Replacements in a minibinder against an acyl-CoA thioesterase

Target, acyl-CoA thioesterase from Salinigranum rubrum: MDQPDLHYESAVEIRYSDLDTFGHVNNAVYATLCEEARVDYFRDLFDLGVHDISFVVARAELDYRNAIPDVGDVTIAVGITGFGRTSFTMGYELRYADEVVATAETVQVAVDEAGEPIEVPDEWREVVAAARDRSDGV

Starting binder: SLLKLLIDLSKNRLRVYVNGKLVAEYPNVESVKIVIIYSFDPDEPDVITIRKNDGKVVVEIIIQGNEFKVTADGKTVTLRRQ

A model of the two together, with the target as the first chain:
């Protein structure tokens, strides 16, 4: 895709138990927030098609510059940004107090019960396209 | 939770801890990038690469079986799962 379209938004609360000994959110918490956003994304957009499909993460990338300094809400924009035959790529943009504190990208491979790659269902492309149209406001 | 990786970036100072031990520290770091590649082949390792904003790899972790090979500053230490 020429431009990531992060067409879904989730919010997660940072609690004192999420802060490290330096009083900041660390890399592990960012990864957990991305995973939670992904769960919300699939629940809300793919409710009926997702129950029989599993995936494994093949690649994860996290890029951050500023630690989240305190408790509060993180807003996570998330979406599928691309499809391969058996894989799909998701992008994540994390904001705290209206500032981007991290971005992430994950590549997932759809797998069967034996762990073998399978094709991503074609209807997923339609669900993503519809979600993008709604987020564009046109 | 067999590998505990803590990457602290505060006030433009990067500190990387593996299982509680500081393995890398750099001043003047504005951002950090972590890339994890998971292997589906049990004979091939998973690889974690940690880069600072100038593109330099500051820590590499190679995970295979019960071993973690941590390379930082040209020094490699092998750790085992409990």
């Amino acid at each position: 895709m020429d431009q990531p379209d992060l067409h879904y938004e989730s919010a997660v609360e940072i609690r004192y138990s999420d802060l490290d000994t330096f009083g900041h959110v660390n890399n592990a918490v960012y990864a957990t927030l991305c995973e939670e956003a992904r769960v919300d994304y699939f629940r809300d957009l793919f409710d009926l098609g997702v129950h029989d499909i599993s995936f494994v993460v093949a690649r994860a990338e996290l890029d951050y510059r500023n630690a989240i300094p305190d408790v509060g809400d993180v807003t996570i924009a998330v979406g599928i940004t691309g499809f391969g035959r058996t894989s799909f790529t998701m992008g994540y943009e994390l904001r705290y107090a209206d500032e981007v504190v991290a971005t992430a990208e994950t590549v997932q491979v759809a797998v069967d019960e034996a762990g073998e790659p399978i094709e991503v269902p074609d209807e997923w492309r339609e669900v993503v396209a519809a979600a993008r149209d709604r987020s564009d406001g046109v | 939770s067999l590998l505990k990786l803590l990457i602290d970036l505060s006030k433009n100072r990067l500190r990387v801890y593996v299982n509680g031990k500081l393995v890398a520290e750099y001043p003047n770091v504005e951002s950090v990038k972590i890339v994890i590649i998971y292997s589906f082949d049990p004979d091939e390792p998973d690889v974690i690469t940690i880069r600072k904003n100038d593109g330099k790899v500051v820590v590499e972790i190679i995970i295979q079986g019960n071993e973690f090979k941590v390379t930082a500053d040209g020094k490699t230490v092998t750790l085992r799962r409990q």

All structures and binding outcomes here were computed, and none was measured.

1. I34V/I36V was predicted to diminish binding greatly, so the starting binder remained the baseline. Both replacements shortened side chains on the binder's fourth strand while preserving backbone hydrogen bonds to target Leu62 and Ala60. Elsewhere, some contacts with target Tyr64 and Arg65 disappeared, suggesting that the trimming shifted neighboring residues.

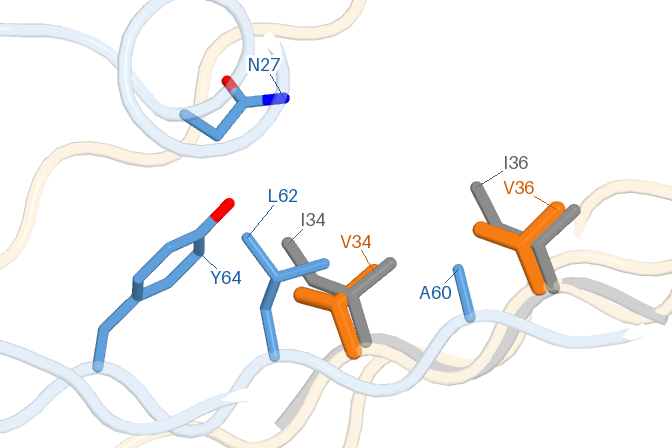
I34V/I36V, with old side chains gray, new ones orange, and target Asn27, Ala60, Leu62 and Tyr64 blue. These views use one predicted model apiece and draw its polar contacts as dashes; only those that persist from model to model count as bonds in the text.

2. With I34V/I37A/F40I, predicted binding diminished sharply. Binder Phe40, in the loop after the fourth strand, had rested against target Val56, Ala58 and Val109. All three replacements removed nonpolar bulk, but the variant could not be placed reliably, leaving the cause unresolved.

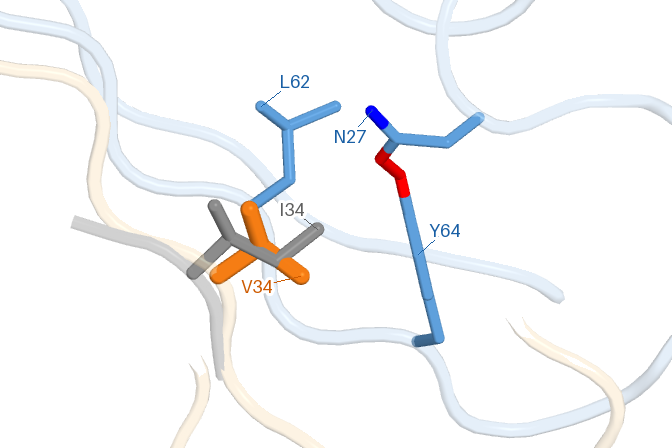
I34V beside target Asn27, Leu62 and Tyr64.

3. Y17W/I37V/Y38V was also expected to diminish binding greatly. On the binder's second strand, Trp17 still met target Phe22, and on the fourth, position 37 stayed peripheral. Binder Val38 kept its backbone bond to target Ala58 but lacked tyrosine's contact with Val57, so the lost reach may have mattered.

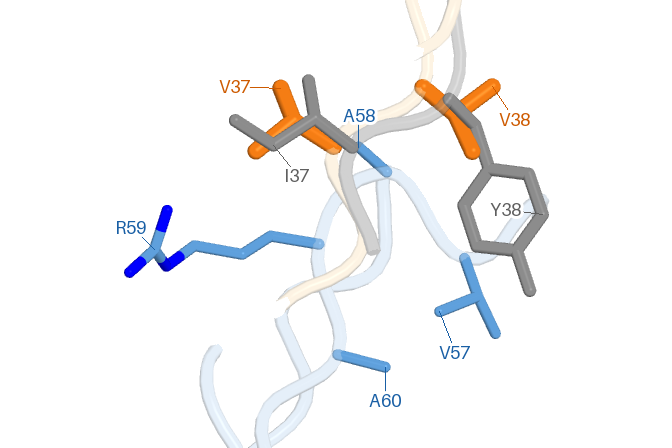
I37V/Y38V along target Val57, Ala58 and Arg59.

4. Modelled binding fell steeply with L6I/I36Q. On the binder's first strand, Ile6 touched target Asp20 as well as Asn26, but its neighbors lost their backbone hydrogen bonds to target Asn27. Binder Gln36 retained the bond to target Ala60, although its polar amide may have substituted poorly for isoleucine.

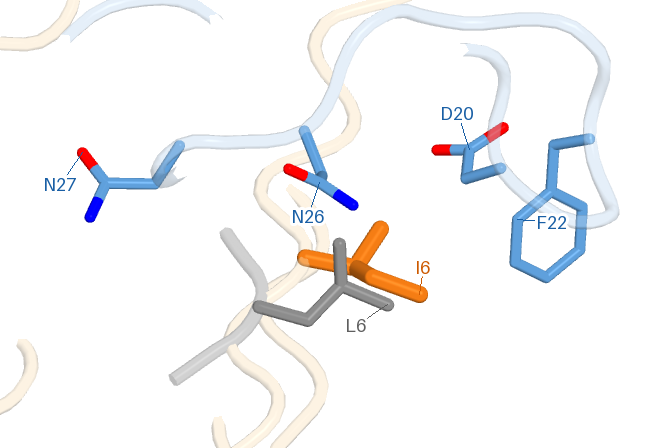
L6I near target Asp20, Asn26 and Asn27.

5. V35A/Y38L was predicted to diminish binding severely. Binder Val35 had lain against target Glu61, and binder Tyr38 against target Val57 and Ala58. Smaller side chains might have covered this strand less well, but no dependable arrangement emerged to confirm that.

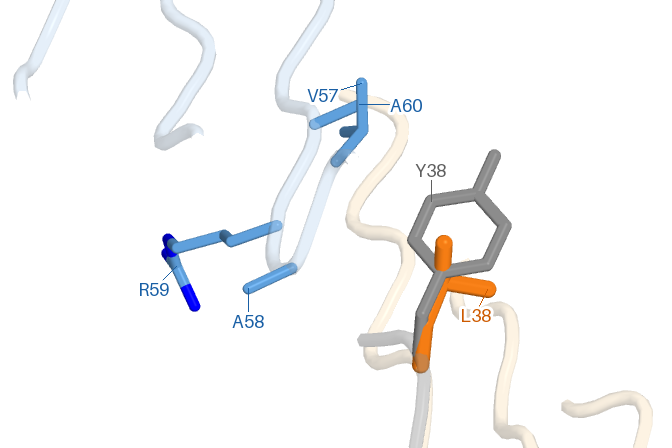
Y38L, superimposed on the baseline's pose, near target Val57 and Ala58.

6. The pair L6N/S31N greatly diminished computed binding. Binder Asn6 only grazed target Asn26, where leucine had sat snugly, while Asn31 in a binder loop preserved serine's contact with target Arg65. The looser first-strand contact was a possible cause, though the replacements were not separated.

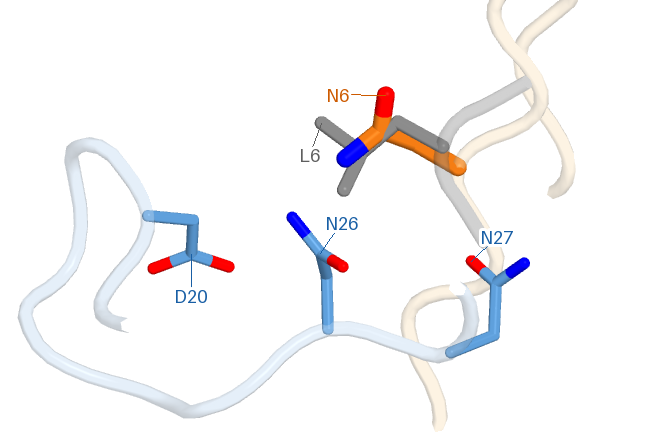
L6N beside target Asp20, Asn26 and Asn27.

7. D8E/I37K was expected to diminish binding by a wide margin. Binder Asp8 had sat close to target Asp20, and glutamate preserved that potentially repulsive negative charge. Lysine at binder position 37 added a positive charge where isoleucine had skimmed target Arg59. Repulsion was plausible, but the modelled complex was too uncertain to show it.

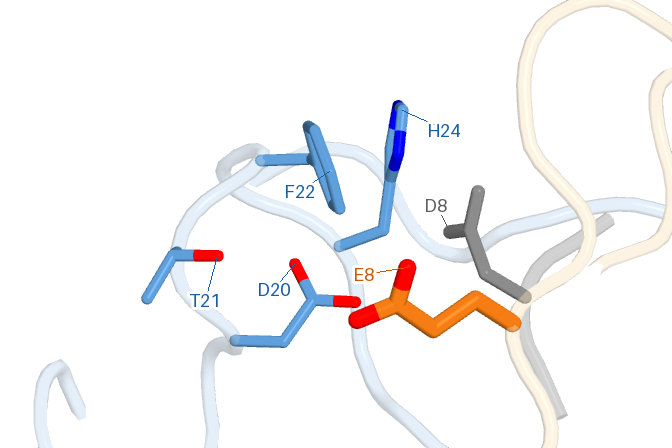
D8E near target Asp20, Phe22 and His24.

8. I34M/Y38I brought a large drop in predicted binding. The original binder residues had paired through their backbones with target Leu62 and Ala58. Methionine gave up the branching that favors strands, and isoleucine gave up an aromatic ring, but the variant's contacts could not be established.

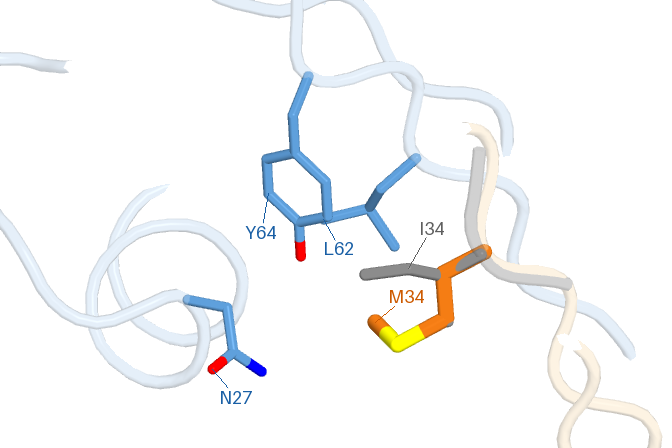
I34M among target Asn27, Leu62 and Tyr64.

9. L6M/I36P was predicted to diminish binding drastically. The binder settled differently, with its Met6 brushing target Arg59 through Glu61 and its Pro36 against target Ala28. Proline lacks a backbone amide hydrogen, which probably disfavored the original strand pairing with target Ala60.

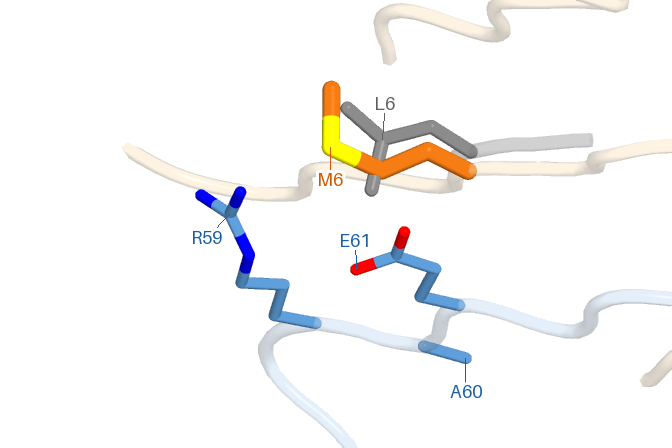
L6M near target Arg59, Ala60 and Glu61, with the old binder superimposed on the new pose.

10. Computed binding diminished greatly with D8E/L9Y/I37Q. Binder position 8 stayed acidic, position 37 became polar, and a bulky ring replaced Leu9, which had leaned on target Tyr64 and Arg65. Without a trustworthy placement, contacts could not explain the loss.

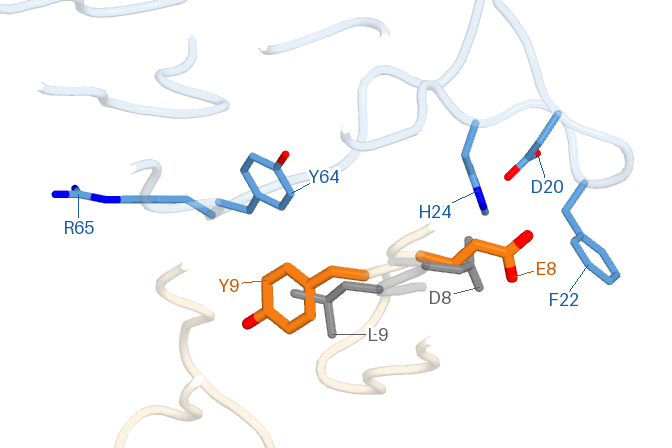
D8E/L9Y near target Asp20, Tyr64 and Arg65.

11. Y17K/V32A/Y38T was likewise predicted to diminish binding heavily. It removed binder side chains that had touched target Phe22, Tyr64 and Val57, respectively. Losing nonpolar surface at such separate sites may have explained why no convincing complex emerged.

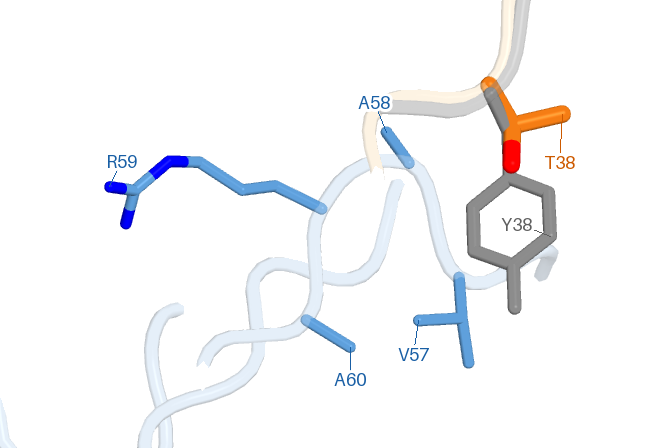
Y38T beside target Val57, Ala58 and Arg59.

12. L5V/D8E/Y38I sharply diminished expected binding, leaving the starting binder as the baseline. Binder position 5 traded its bond to target Asn27 for backbone pairing with Leu62, while binder position 38 moved from target Val57 and Ala58 to Tyr64. The whole binder had repositioned, obscuring each replacement's role.

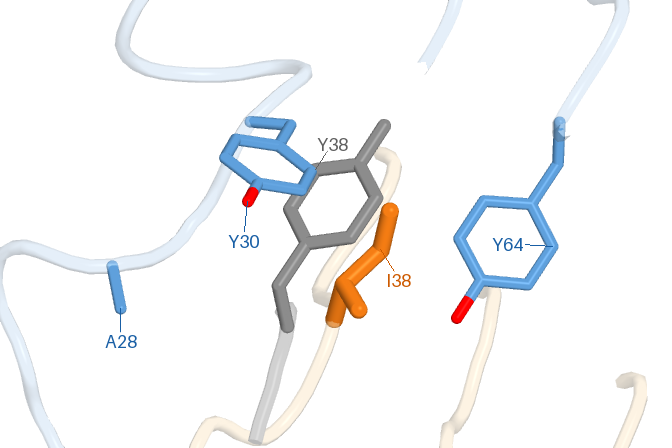
Y38I near target Ala28, Tyr30 and Tyr64, with the old binder superimposed on the new pose.

13. I7V/D8N/I36V was predicted to boost binding and became the baseline. Neutral binder Asn8 removed the like charge beside target Asp20 and lightly brushed target Phe22, His24 and Tyr64. Both new valines kept their backbone bonds, and binder Ile34 gained contact with target Asn27. Relief of repulsion was a reasonable explanation, although the three replacements shared the credit.

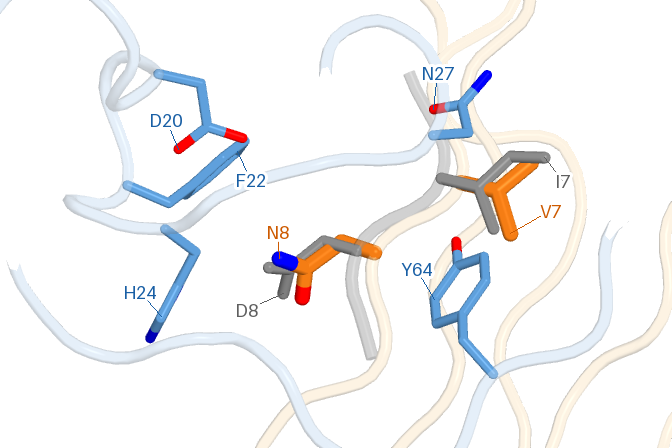
I7V/D8N among target Asp20, Phe22, His24, Asn27 and Tyr64.

14. Against this new baseline, L5R/I34V greatly diminished modelled binding. Binder Arg5 lost the backbone bond to target Asn27 and found no stable partner, while binder Val34 no longer reached that same asparagine. The binder's Leu6 and Tyr17 also parted from target Asn26 and Phe22, suggesting a wider loosening.

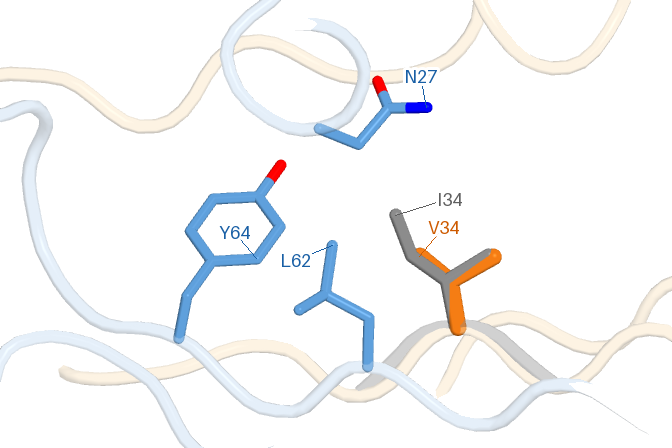
I34V near target Asn27, Leu62 and Tyr64.

15. L6F/S31E/I34Q was expected to diminish binding severely. Binder Glu31 might have complemented target Arg65, but the other replacements added bulk beside target Asn26 and polarity where isoleucine had met target Asn27. The variant's position was too uncertain to weigh these effects.

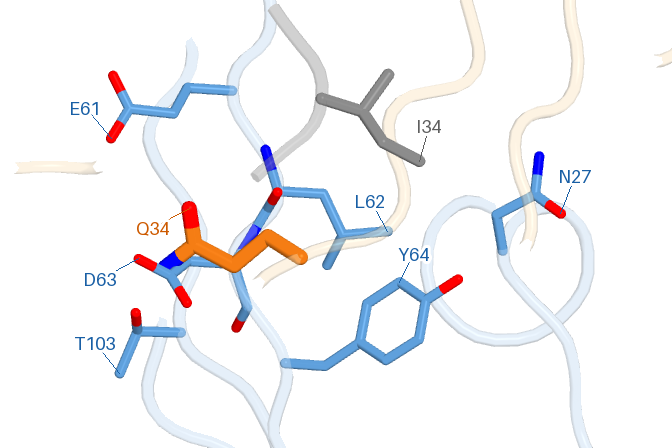
I34Q, superimposed on the baseline's pose, near target Asn27, Leu62 and Tyr64.

16. Predicted binding fell far below the baseline with E30Q/K33R/I34P. Binder Glu30 had been peripheral, and arginine retained the charge with which binder Lys33 had formed a salt bridge to target Glu61. Proline interrupting the pairing with target Leu62 was therefore the likeliest problem, though no reliable structure supported this.

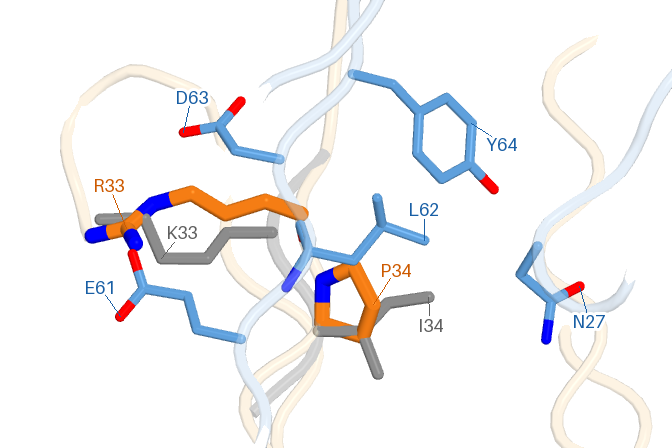
K33R/I34P, superimposed on the baseline's pose, along target Glu61, Leu62 and Asp63.

17. L6N/F40M was predicted to boost binding, and both replacements joined the baseline. Binder Met40 kept contact with target Val56 and Val109 and exchanged Ala58 for Pro117, perhaps because its flexible chain suited this nonpolar patch. Binder Asn6 stayed against target Asn26, unlike in variant 6, suggesting that its fit depended on the surrounding sequence.

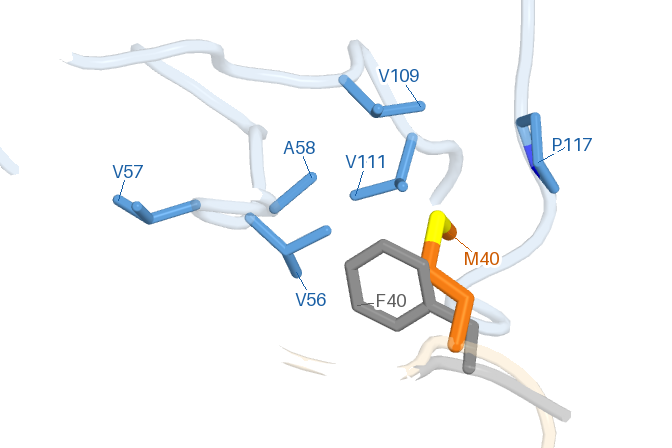
F40M among target Val56, Ala58, Val109 and Pro117.

18. I34V/V36T left predicted binding essentially unchanged and was not carried forward. Backbone pairing with target Leu62 and Ala60 survived, but some contacts with target Asn27 and Phe22 were lost. A new hydrogen bond from binder Asn6 to target Asp20 may have compensated, one that the earlier I34V variants, carrying leucine there, lacked.

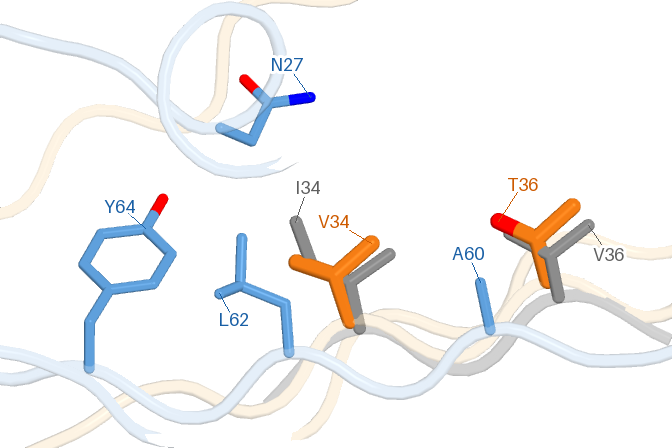
I34V/V36T beside target Asn27, Ala60, Leu62 and Tyr64.

19. N8Y/E30R/Y38V was expected to diminish binding, so the baseline stood. Binder Asn8 had hydrogen-bonded to target Asp20 and touched Phe22, whereas tyrosine simply lay against target Asp20 and Asn26. Binder Arg30 stayed peripheral, and the binder's Val38, Ile37 and Met40 lacked the earlier contacts with target Val57, Arg59 and Val109. These losses apparently outweighed a new hydrogen bond from binder Ser10 to target His24.

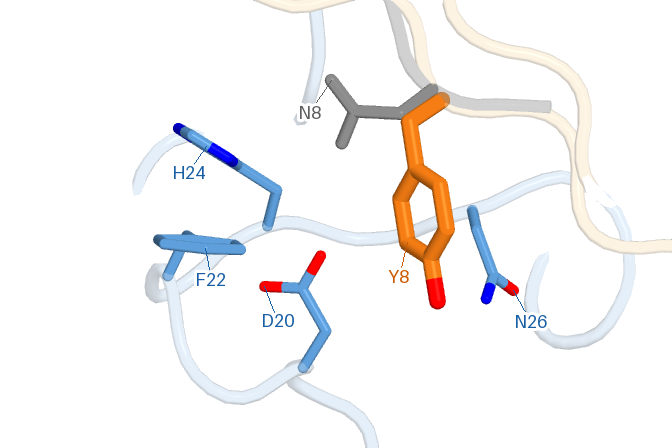
N8Y among target Asp20, Phe22, His24 and Asn26.

The best design was variant 17, which carried L6N/I7V/D8N/I36V/F40M and was predicted to boost binding greatly over the start: SLLKLNVNLSKNRLRVYVNGKLVAEYPNVESVKIVVIYSMDPDEPDVITIRKNDGKVVVEIIIQGNEFKVTADGKTVTLRRQ

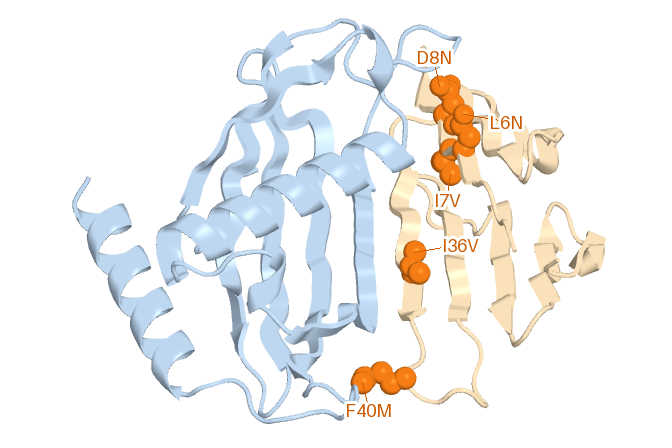
The final complex, with the target pale blue, the binder pale orange and the side chains of L6N/I7V/D8N/I36V/F40M as orange spheres.

The predictions favored a binder that paired its backbone with the target's, through binder Val32, Ile34, Val36 and Tyr38 opposite target Tyr64, Leu62, Ala60 and Ala58. Branched, strand-forming side chains suited the first three positions, while tyrosine also reached target Val57. Binder Lys33 supplied a positive partner for target Glu61, and binder Met40 a flexible nonpolar chain for target Val56, Val109 and Pro117.

On the first strand, the predictions favored binder Leu5 and Val7 holding backbone bonds to target Asn27, binder Leu9 against target Arg65 and Asn66, and small neutral amides at positions 6 and 8 facing target Asn26 and Asp20. They argued against an acid beside target Asp20, proline or glutamine at binder positions 34 and 36, and smaller substitutes for binder Tyr38. Because every variant combined replacements, each of these preferences remained an inference.